The starting design is a nanobody (VHH) modelled against a bacterial methylated-DNA--[protein]-cysteine S-methyltransferase.

Target: MKNLSFYEKVFSMVKKIPKGKVTSYGRVASLLGHPRAARAVGYALSSLKKENETQIPWQRVINSKGKISFKGDTFRANLQRKLLEKEGIVFNHDGQIDFKRFGWP

Starting binder: QVKLEESGGGLVQAGGSLRLSCAASGRTDLIFFTGWFRQTPGKERELVAAILASSGSAHYADSVKGRFTISRDNAKSTVYLQMNSLKPEDTAVYYCAATVSPTGTDYWGPGTQVTVSS

Folding the sequences together gives this model.
Amino acid sequence: MKNLSFYEKVFSMVKKIPKGKVTSYGRVASLLGHPRAARAVGYALSSLKKENETQIPWQRVINSKGKISFKGDTFRANLQRKLLEKEGIVFNHDGQIDFKRFGWP
Amino acid sequence: QVKLEESGGGLVQAGGSLRLSCAASGRTDLIFFTGWFRQTPGKERELVAAILASSGSAHYADSVKGRFTISRDNAKSTVYLQMNSLKPEDTAVYYCAATVSPTGTDYWGPGTQVTVSS
């Protein structure tokens, strides 16, 4: 049995998020036993290699306010919103996702 | 590390077609997504279409579904946007954009004007 790196643990946890559900960076960090490591979870997801882009549902991780973290018109933020909408996620007028309805776990 | 240049813009009558090209150079092996945005004066840029580098999966804004097709030619490091059934509302500057791994850095082309006359 091999010890997974922190990045590998993040990827494994994110893979468990079901289609049509979202979680926060802080929730992922807490589930991994590192409740203060939300920023490190973000770095792990931003470091995904292109061969893993379809295997790891990175789009399903948002900030604790229920918003996509990349503000404005960045390519990543716009694509993340589109991918989540295709999964049935609904954003309110402030760009927030209702965790009671769409949160995981 | 990545440079993008658009071509193929111009003036076209409503109902017509144009094909935009986005040639990428530099560290194109790092590209995660490539896509097209458009912008009219005084408004924020709008995602039009995106294609994932690994799978080739394509995604479209609702306003262009069924009319626009994004595709790629990996040998030429080029992404295309075929725009059919053009409407005056499609008039905008079209920007090619790419996001690279692992930094998540966005790279943008200078833009190409598309004008659809009625």
């Amino acid at each position: 049995m091999k010890n997974l790196s922190f990045y590998e643990k993040v990827f494994s946890m994110v893979k468990k998020i079901p289609k049509g559900k979202v979680t926060s960076y802080g929730r992922v960090a807490s589930l991994l036993g590192h409740p203060r490591a939300a920023r490190a979870v973000g770095y792990a997801l931003s470091s995904l290699k292109k061969e893993n882009e379809t295997q790891i549902p990175w789009q399903r991780v948002i900030n604790s306010k229920g918003k996509i973290s990349f503000k404005g018109d960045t390519f990543r933020a716009n694509l993340q919103r589109k991918l989540l909408e295709k999964e049935g996620i609904v954003f309110n007028h402030d760009g927030q996702i209702d965790f009671k309805r769409f949160g995981w776990p | 590390q990545v440079k993008l240049e658009e071509s193929g813009g111009g003036l076209v009558q409503a109902g017509g077609s144009l094909r935009l090209s986005c040639a990428a150079s530099g560290r194109t092996d790092l590209i995660f997504f490539t896509g097209w945005f458009r912008q009219t004066p005084g408004k924020e840029r709008e995602l039009v279409a995106a294609i994932l580098a690994s799978s080739g999966s394509a995604h479209y804004a609702d306003s262009v579904k069924g009319r626009f097709t994004i595709s790629r030619d990996n040998a030429k490091s080029t992404v295309y946007l075929q725009m059919n059934s053009l409407k005056p509302e499609d008039t905008a500057v079209y920007y090619c954009a790419a996001t690279v791994s692992p930094t998540g850095t966005d790279y943008w082309g200078p833009g190409t004007q598309v004008t659809v006359s009625s």

Numbering runs sequentially along each chain, not by an antibody scheme. The binder's Phe33, Phe37, Ala50, Ala97 and Asp106 gather around target Phe75. Binder Phe32 lies against target Leu48, Lys49, Lys50 and Glu53, while framework Arg45 and Asp62 form salt bridges with target Asp73 and Lys82, respectively. All structures and binding effects here are computed and would need experimental confirmation.

## Position 34

In CDR1, Thr34 only grazes target Phe75. What does Thr34Met do?

It is predicted to be neutral and is not kept. Methionine makes equally little contact, although binder Ser54 gains a hydrogen bond to target Glu53.

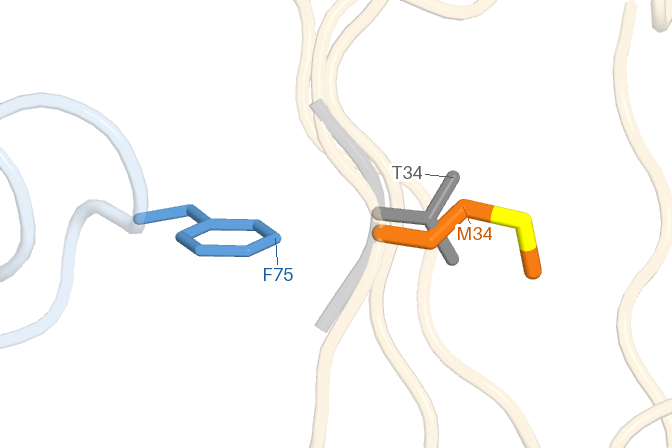
Thr34Met beside target Phe75, with the old side chain gray, the new one orange and the target blue. These views use one predicted model apiece and draw its polar contacts as dashes; only those that persist from model to model count as bonds in the text.

## Position 103

Thr103 in CDR3 brushes target Ser46. How does Thr103Gly fare?

The mutant is predicted to bind more tightly and becomes the running best. Gly103 forms a backbone-to-backbone hydrogen bond with target Ser46, probably because small, flexible glycine lets the chains approach.

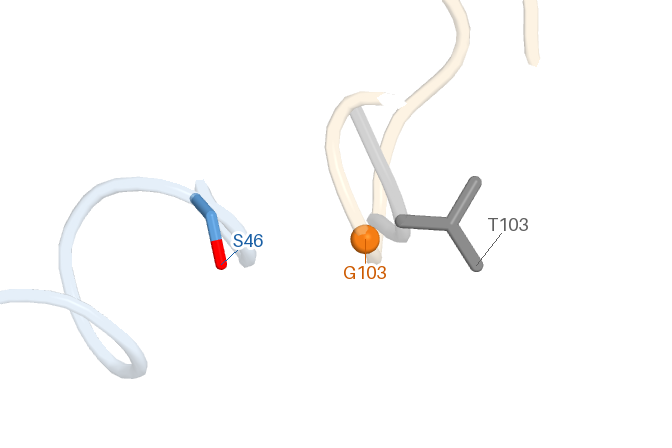
Thr103Gly beside target Ser46.

## Position 98

Ala98 in CDR3 scarcely meets target Phe75. What follows from Ala98Trp?

It is predicted to be strongly deleterious and is dropped. No reliable bound arrangement emerges, perhaps because the large indole has no room.

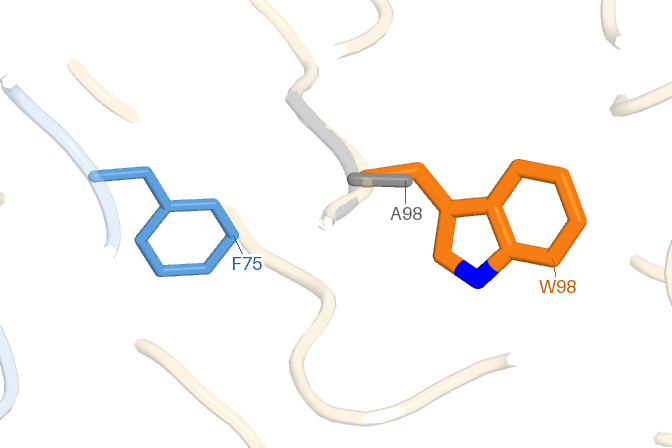
Ala98Trp laid onto the earlier pose, with target Phe75.

## Position 102

Pro102 in CDR3 rests against target Ser47. What is the effect of Pro102Leu?

It is predicted to be beneficial and joins Gly103 in the running best. Leucine contacts target Ser46, Leu48, Trp58 and Arg76, and its backbone hydrogen-bonds to target Leu48 and Arg76. Elsewhere, binder Tyr60 gains a backbone hydrogen bond to target Lys82, while binder Ser54 and Ser101 lose contacts. Leucine probably helps by supplying both hydrophobic reach and the backbone NH that proline lacks.

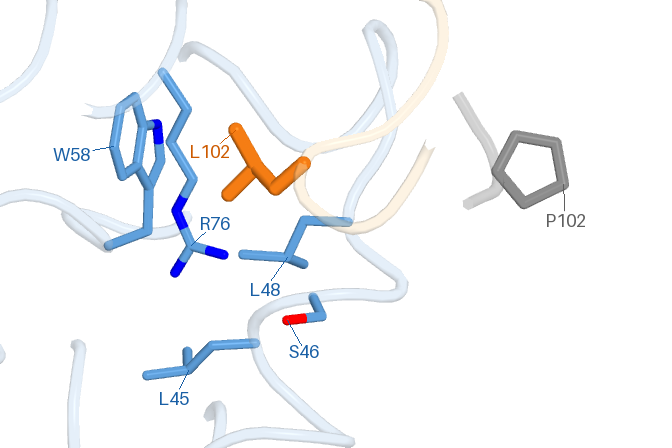
Pro102Leu, with the old binder laid onto the new pose, near target Ser46, Leu48, Trp58 and Arg76.

## Position 99

Thr99 in CDR3 lightly touches target Phe75. Does Thr99Met matter?

The mutation is predicted to be harmless but is not adopted. Methionine packs against target Phe75 and Arg76, yet binder Leu47, Leu52 and His59 each lose a contact, possibly cancelling the gain.

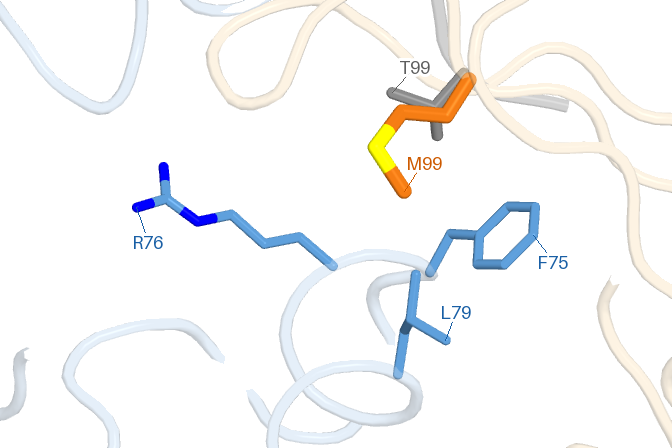
Thr99Met near target Phe75, Arg76 and Leu79.

## Position 31

Ile31 in CDR1 just reaches target Lys50. How does Ile31Asp compare?

It is a far poorer predicted binder and is discarded. Aspartate forms no salt bridge with that lysine. Binder Ser54 gains a hydrogen bond to target Glu53 and binder His59 loses packing against target Lys86, but these shifts do not explain so large a drop.

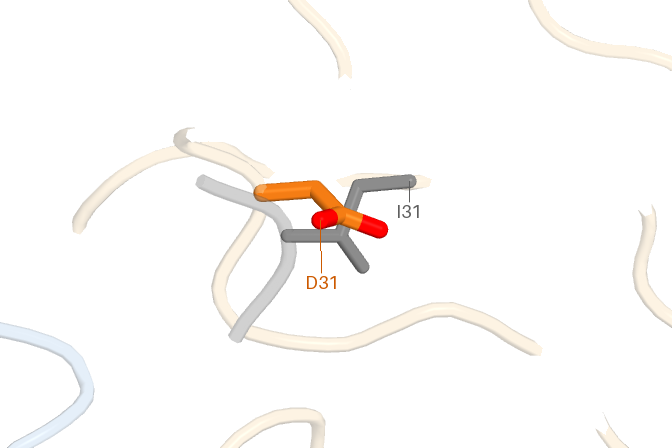
Ile31Asp, with no target residue close enough to draw.

## Position 103 again

The binder's Gly103 shares a backbone hydrogen bond with target Serine 46. What happens with Gly103Leu?

The mutant is predicted to bind more weakly, so glycine stays. Leucine trades that bond for packing against the same serine, and binder Phe32 loses target Leu48. As with threonine, a side chain here seems to hinder the backbone's approach.

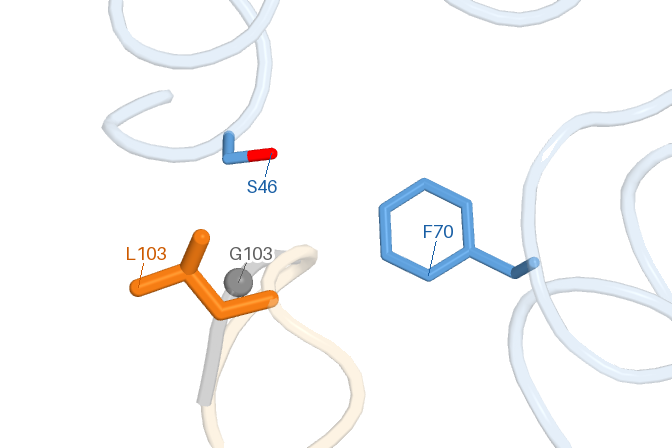
Gly103Leu near target Ser46 and Phe70.

## Position 57

Ser57 in CDR2 skims target Glu53. What does Ser57Thr change?

The predicted effect is neutral, and serine remains. Threonine only skims target Thr54, and gains and losses elsewhere appear to balance.

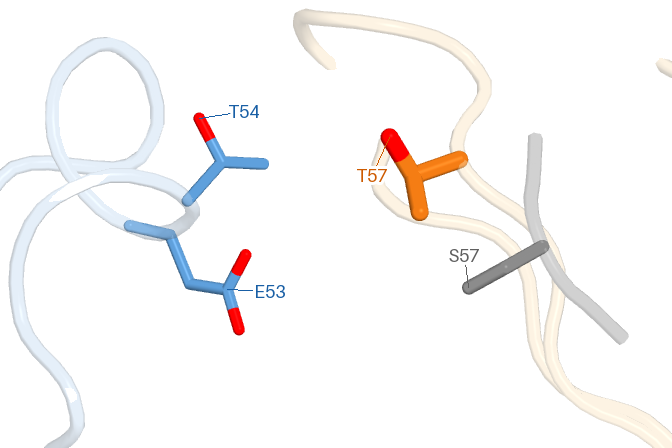
Ser57Thr near target Glu53 and Thr54.

## Position 31 again

Binder Ile31 still has little contact with target Lys50. What about Ile31Pro?

It is computed to be unfavorable and is set aside. Proline hardly touches the lysine either. Binder Leu30 now packs against it, but binder Asp29 loses its backbone hydrogen bond to it. Together with the aspartate result, this suggests that isoleucine supports the loop's shape.

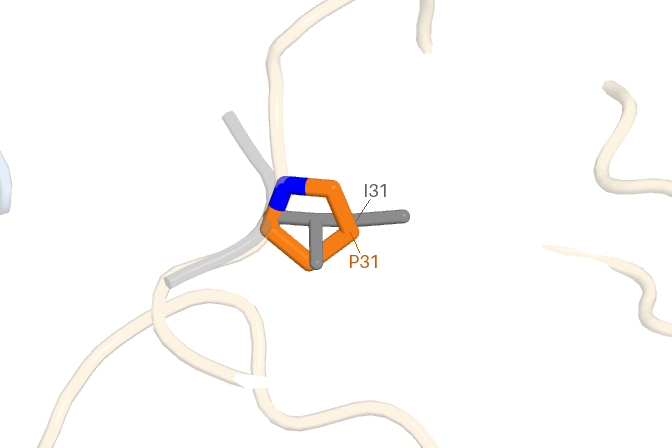
Ile31Pro, with no target residue within drawing range.

## Position 102 again

Binder Leu102 nestles among target Ser46, Leu48, Trp58 and Arg76. How does Leu102Asn perform?

It is predicted to be harmful, and leucine is retained. Asparagine hydrogen-bonds with target Leu45, Ser46 and Arg76 but loses both packing and backbone bonding with target Leu48. The polar contacts probably cannot repay the cost of burying an amide in place of leucine.

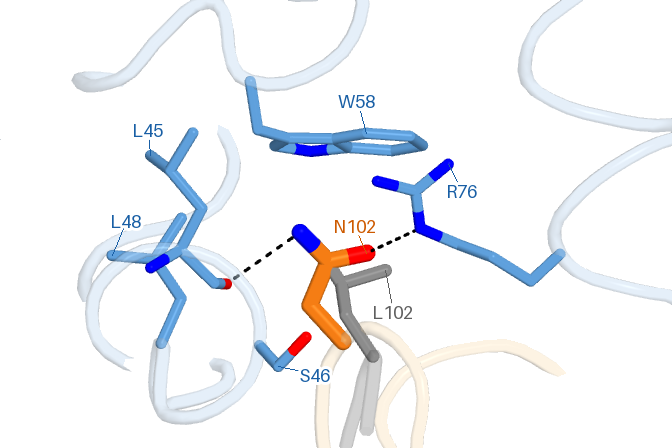
Leu102Asn among target Leu45, Ser46, Leu48, Trp58 and Arg76.

## Position 59

His59 in CDR2 lies against target Leu79, Leu83 and Lys86, hydrogen-bonding to the lysine. What does His59Asp do?

The mutant is predicted to bind far more weakly and is rejected. Aspartate touches only target Lys82, which loses its salt bridge to binder Asp62. A short, charged side chain likely suits the leucine surface poorly, despite the nearby lysines.

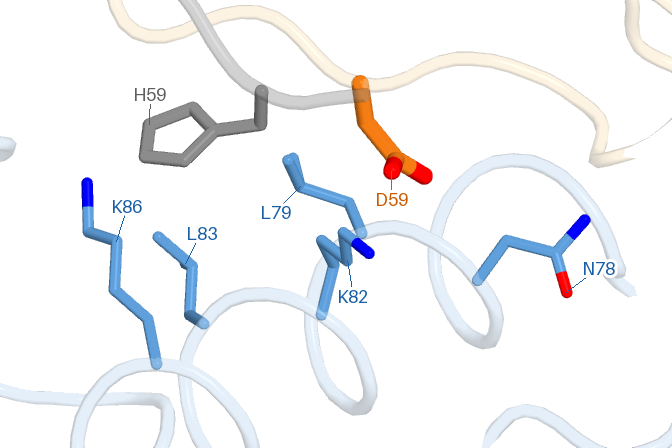
His59Asp near target Leu79, Lys82, Leu83 and Lys86.

## Position 32

Phe32 in CDR1 covers target Leu48, Lys49, Lys50 and Glu53. What comes of Phe32His?

It is computed to be favorable and enters the running best. Histidine packs against target Lys50 and Glu53 and hydrogen-bonds to the glutamate. Binder Ile31, Ser54 and Leu102 gain contacts, while binder Leu52 and His59 each lose one. A polar ring plausibly suits this charged patch better.

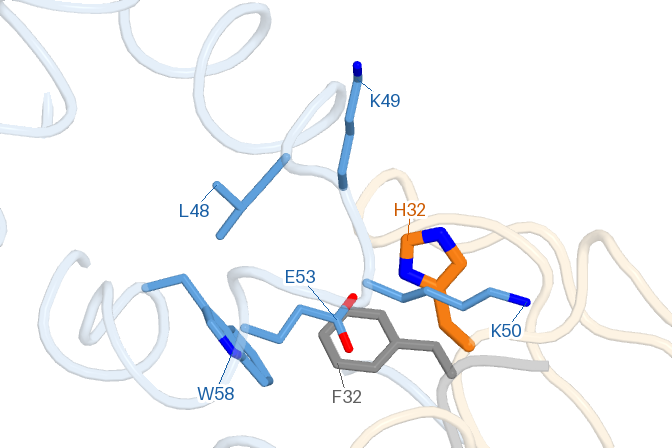
Phe32His near target Leu48, Lys49, Lys50 and Glu53.

## Position 97

Ala97 in CDR3 sits against target Phe75. How does Ala97Leu fare?

It is predicted to be very harmful, so alanine stays. The mutant cannot be placed on the target with confidence; leucine may crowd the space that the target's ring occupies.

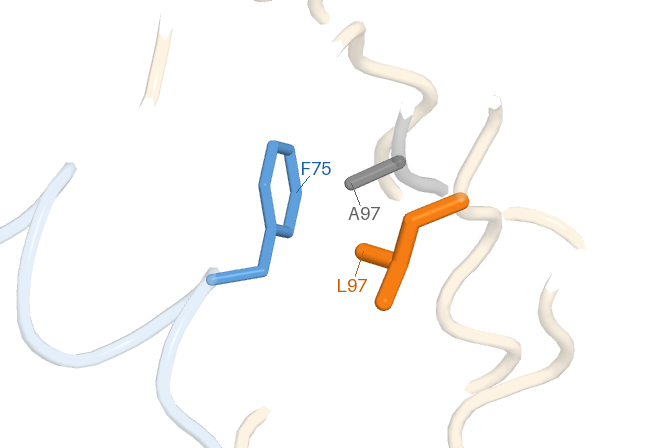
Ala97Leu beside target Phe75.

## Position 30

Leu30 in CDR1 makes glancing contact with target Lys50. Does Leu30Ser make a difference?

It is predicted to be neutral and is not carried forward. Serine's contact is just as slight, suggesting that this side chain contributes little.

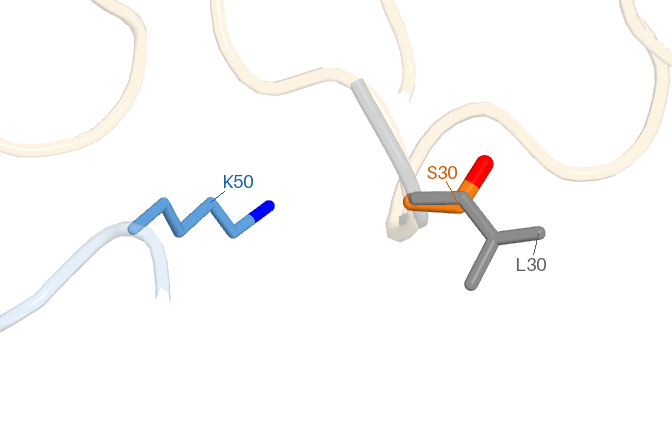
Leu30Ser beside target Lys50.

## Position 106

Asp106 in CDR3 touches target Phe75 and hydrogen-bonds to its backbone. What follows from Asp106Glu?

The mutant is a poorer predicted binder, and aspartate stays. Glutamate packs against target Thr74 and Phe75 and bonds to the backbones of target Phe75 and Arg76. Binder Ser54 and Thr99 also gain contacts, but binder Leu102 loses target Ser46. That loss, or the cost of ordering a longer side chain, may outweigh the additions.

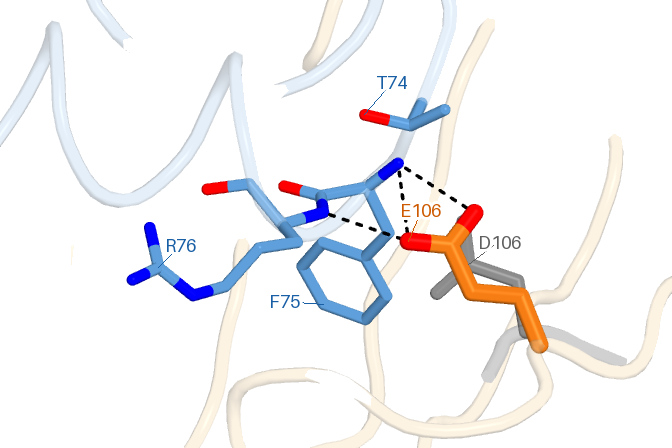
Asp106Glu near target Thr74, Phe75 and Arg76.

## Position 33

Phe33 in CDR1 leans on target Phe75, Arg76 and Leu79. What is the effect of Phe33Val?

It is predicted to be deleterious and is not kept. Valine holds target Phe75 and Leu79 but misses Arg76, while binder Leu102 exchanges packing against target Ser46 for Arg76. The smaller side chain probably fills the site less fully.

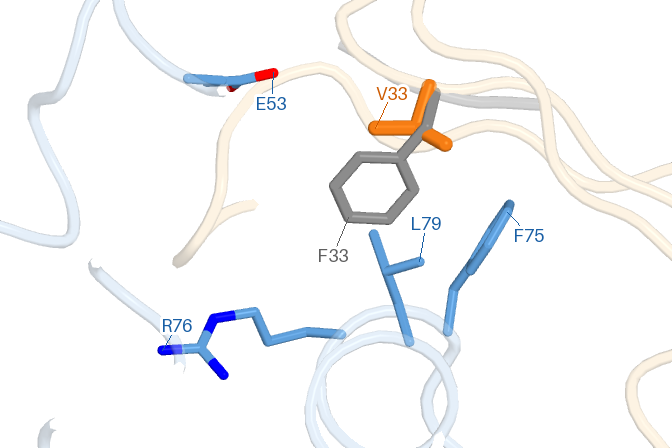
Phe33Val near target Glu53, Phe75, Arg76 and Leu79.

## Position 102 revisited

Binder Leu102 now contacts target Ser46, Leu48, Glu53 and Trp58, with a backbone hydrogen bond to target Arg76. How does Leu102Tyr compare?

It is computed to be strongly unfavorable, leaving the running best unchanged. Tyrosine loses target Ser46 and hydrogen-bonds to target Glu53, which loses its contacts with binder His32. The bulkier ring appears to compete with that histidine.

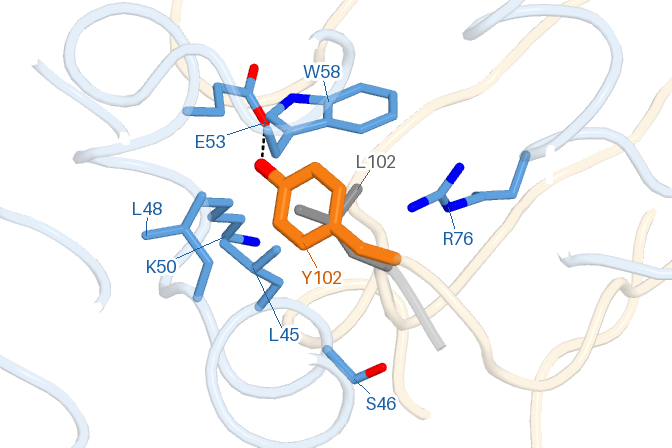
Leu102Tyr among target Ser46, Leu48, Glu53, Trp58 and Arg76.

## What the target favors

The overall best, Phe32His + Pro102Leu + Thr103Gly, is predicted to bind far more tightly than the starting design, with a confidently modelled interface.

Final binder: QVKLEESGGGLVQAGGSLRLSCAASGRTDLIHFTGWFRQTPGKERELVAAILASSGSAHYADSVKGRFTISRDNAKSTVYLQMNSLKPEDTAVYYCAATVSLGGTDYWGPGTQVTVSS

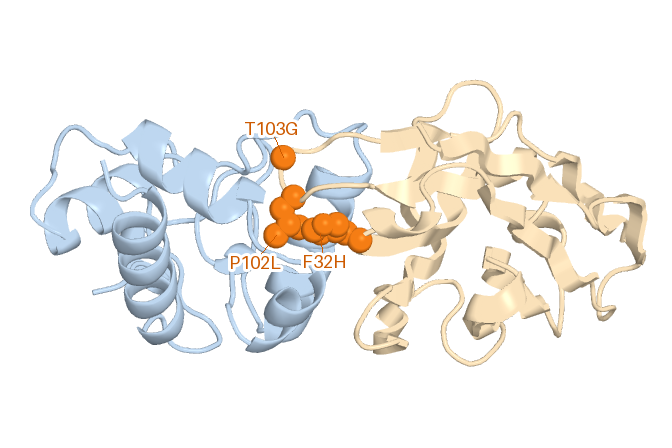
The final complex, with the target pale blue, the binder pale orange and the changed side chains as orange spheres.

The predictions favor a close fit around target Phe75, with an aromatic ring at binder position 33, small alanines at 97 and 98, and aspartate at 106. Binder Phe37, Leu47 and Ala50 also line this site but are untested. In CDR3, they favor a medium-sized hydrophobic side chain at 102, facing target Leu48 and Trp58, followed by glycine at 103. Histidine is preferred at binder position 32, bonding to target Glu53, and at 59, spanning target Leu83 and Lys86.

On the binder, the predictions argue against bulk at 97, 98 or 103, a longer acid at 106, valine at 33, and proline, asparagine or tyrosine at 102. They also favor keeping Ile31 over proline, and avoiding aspartate at 31 or 59 even though target lysines lie nearby.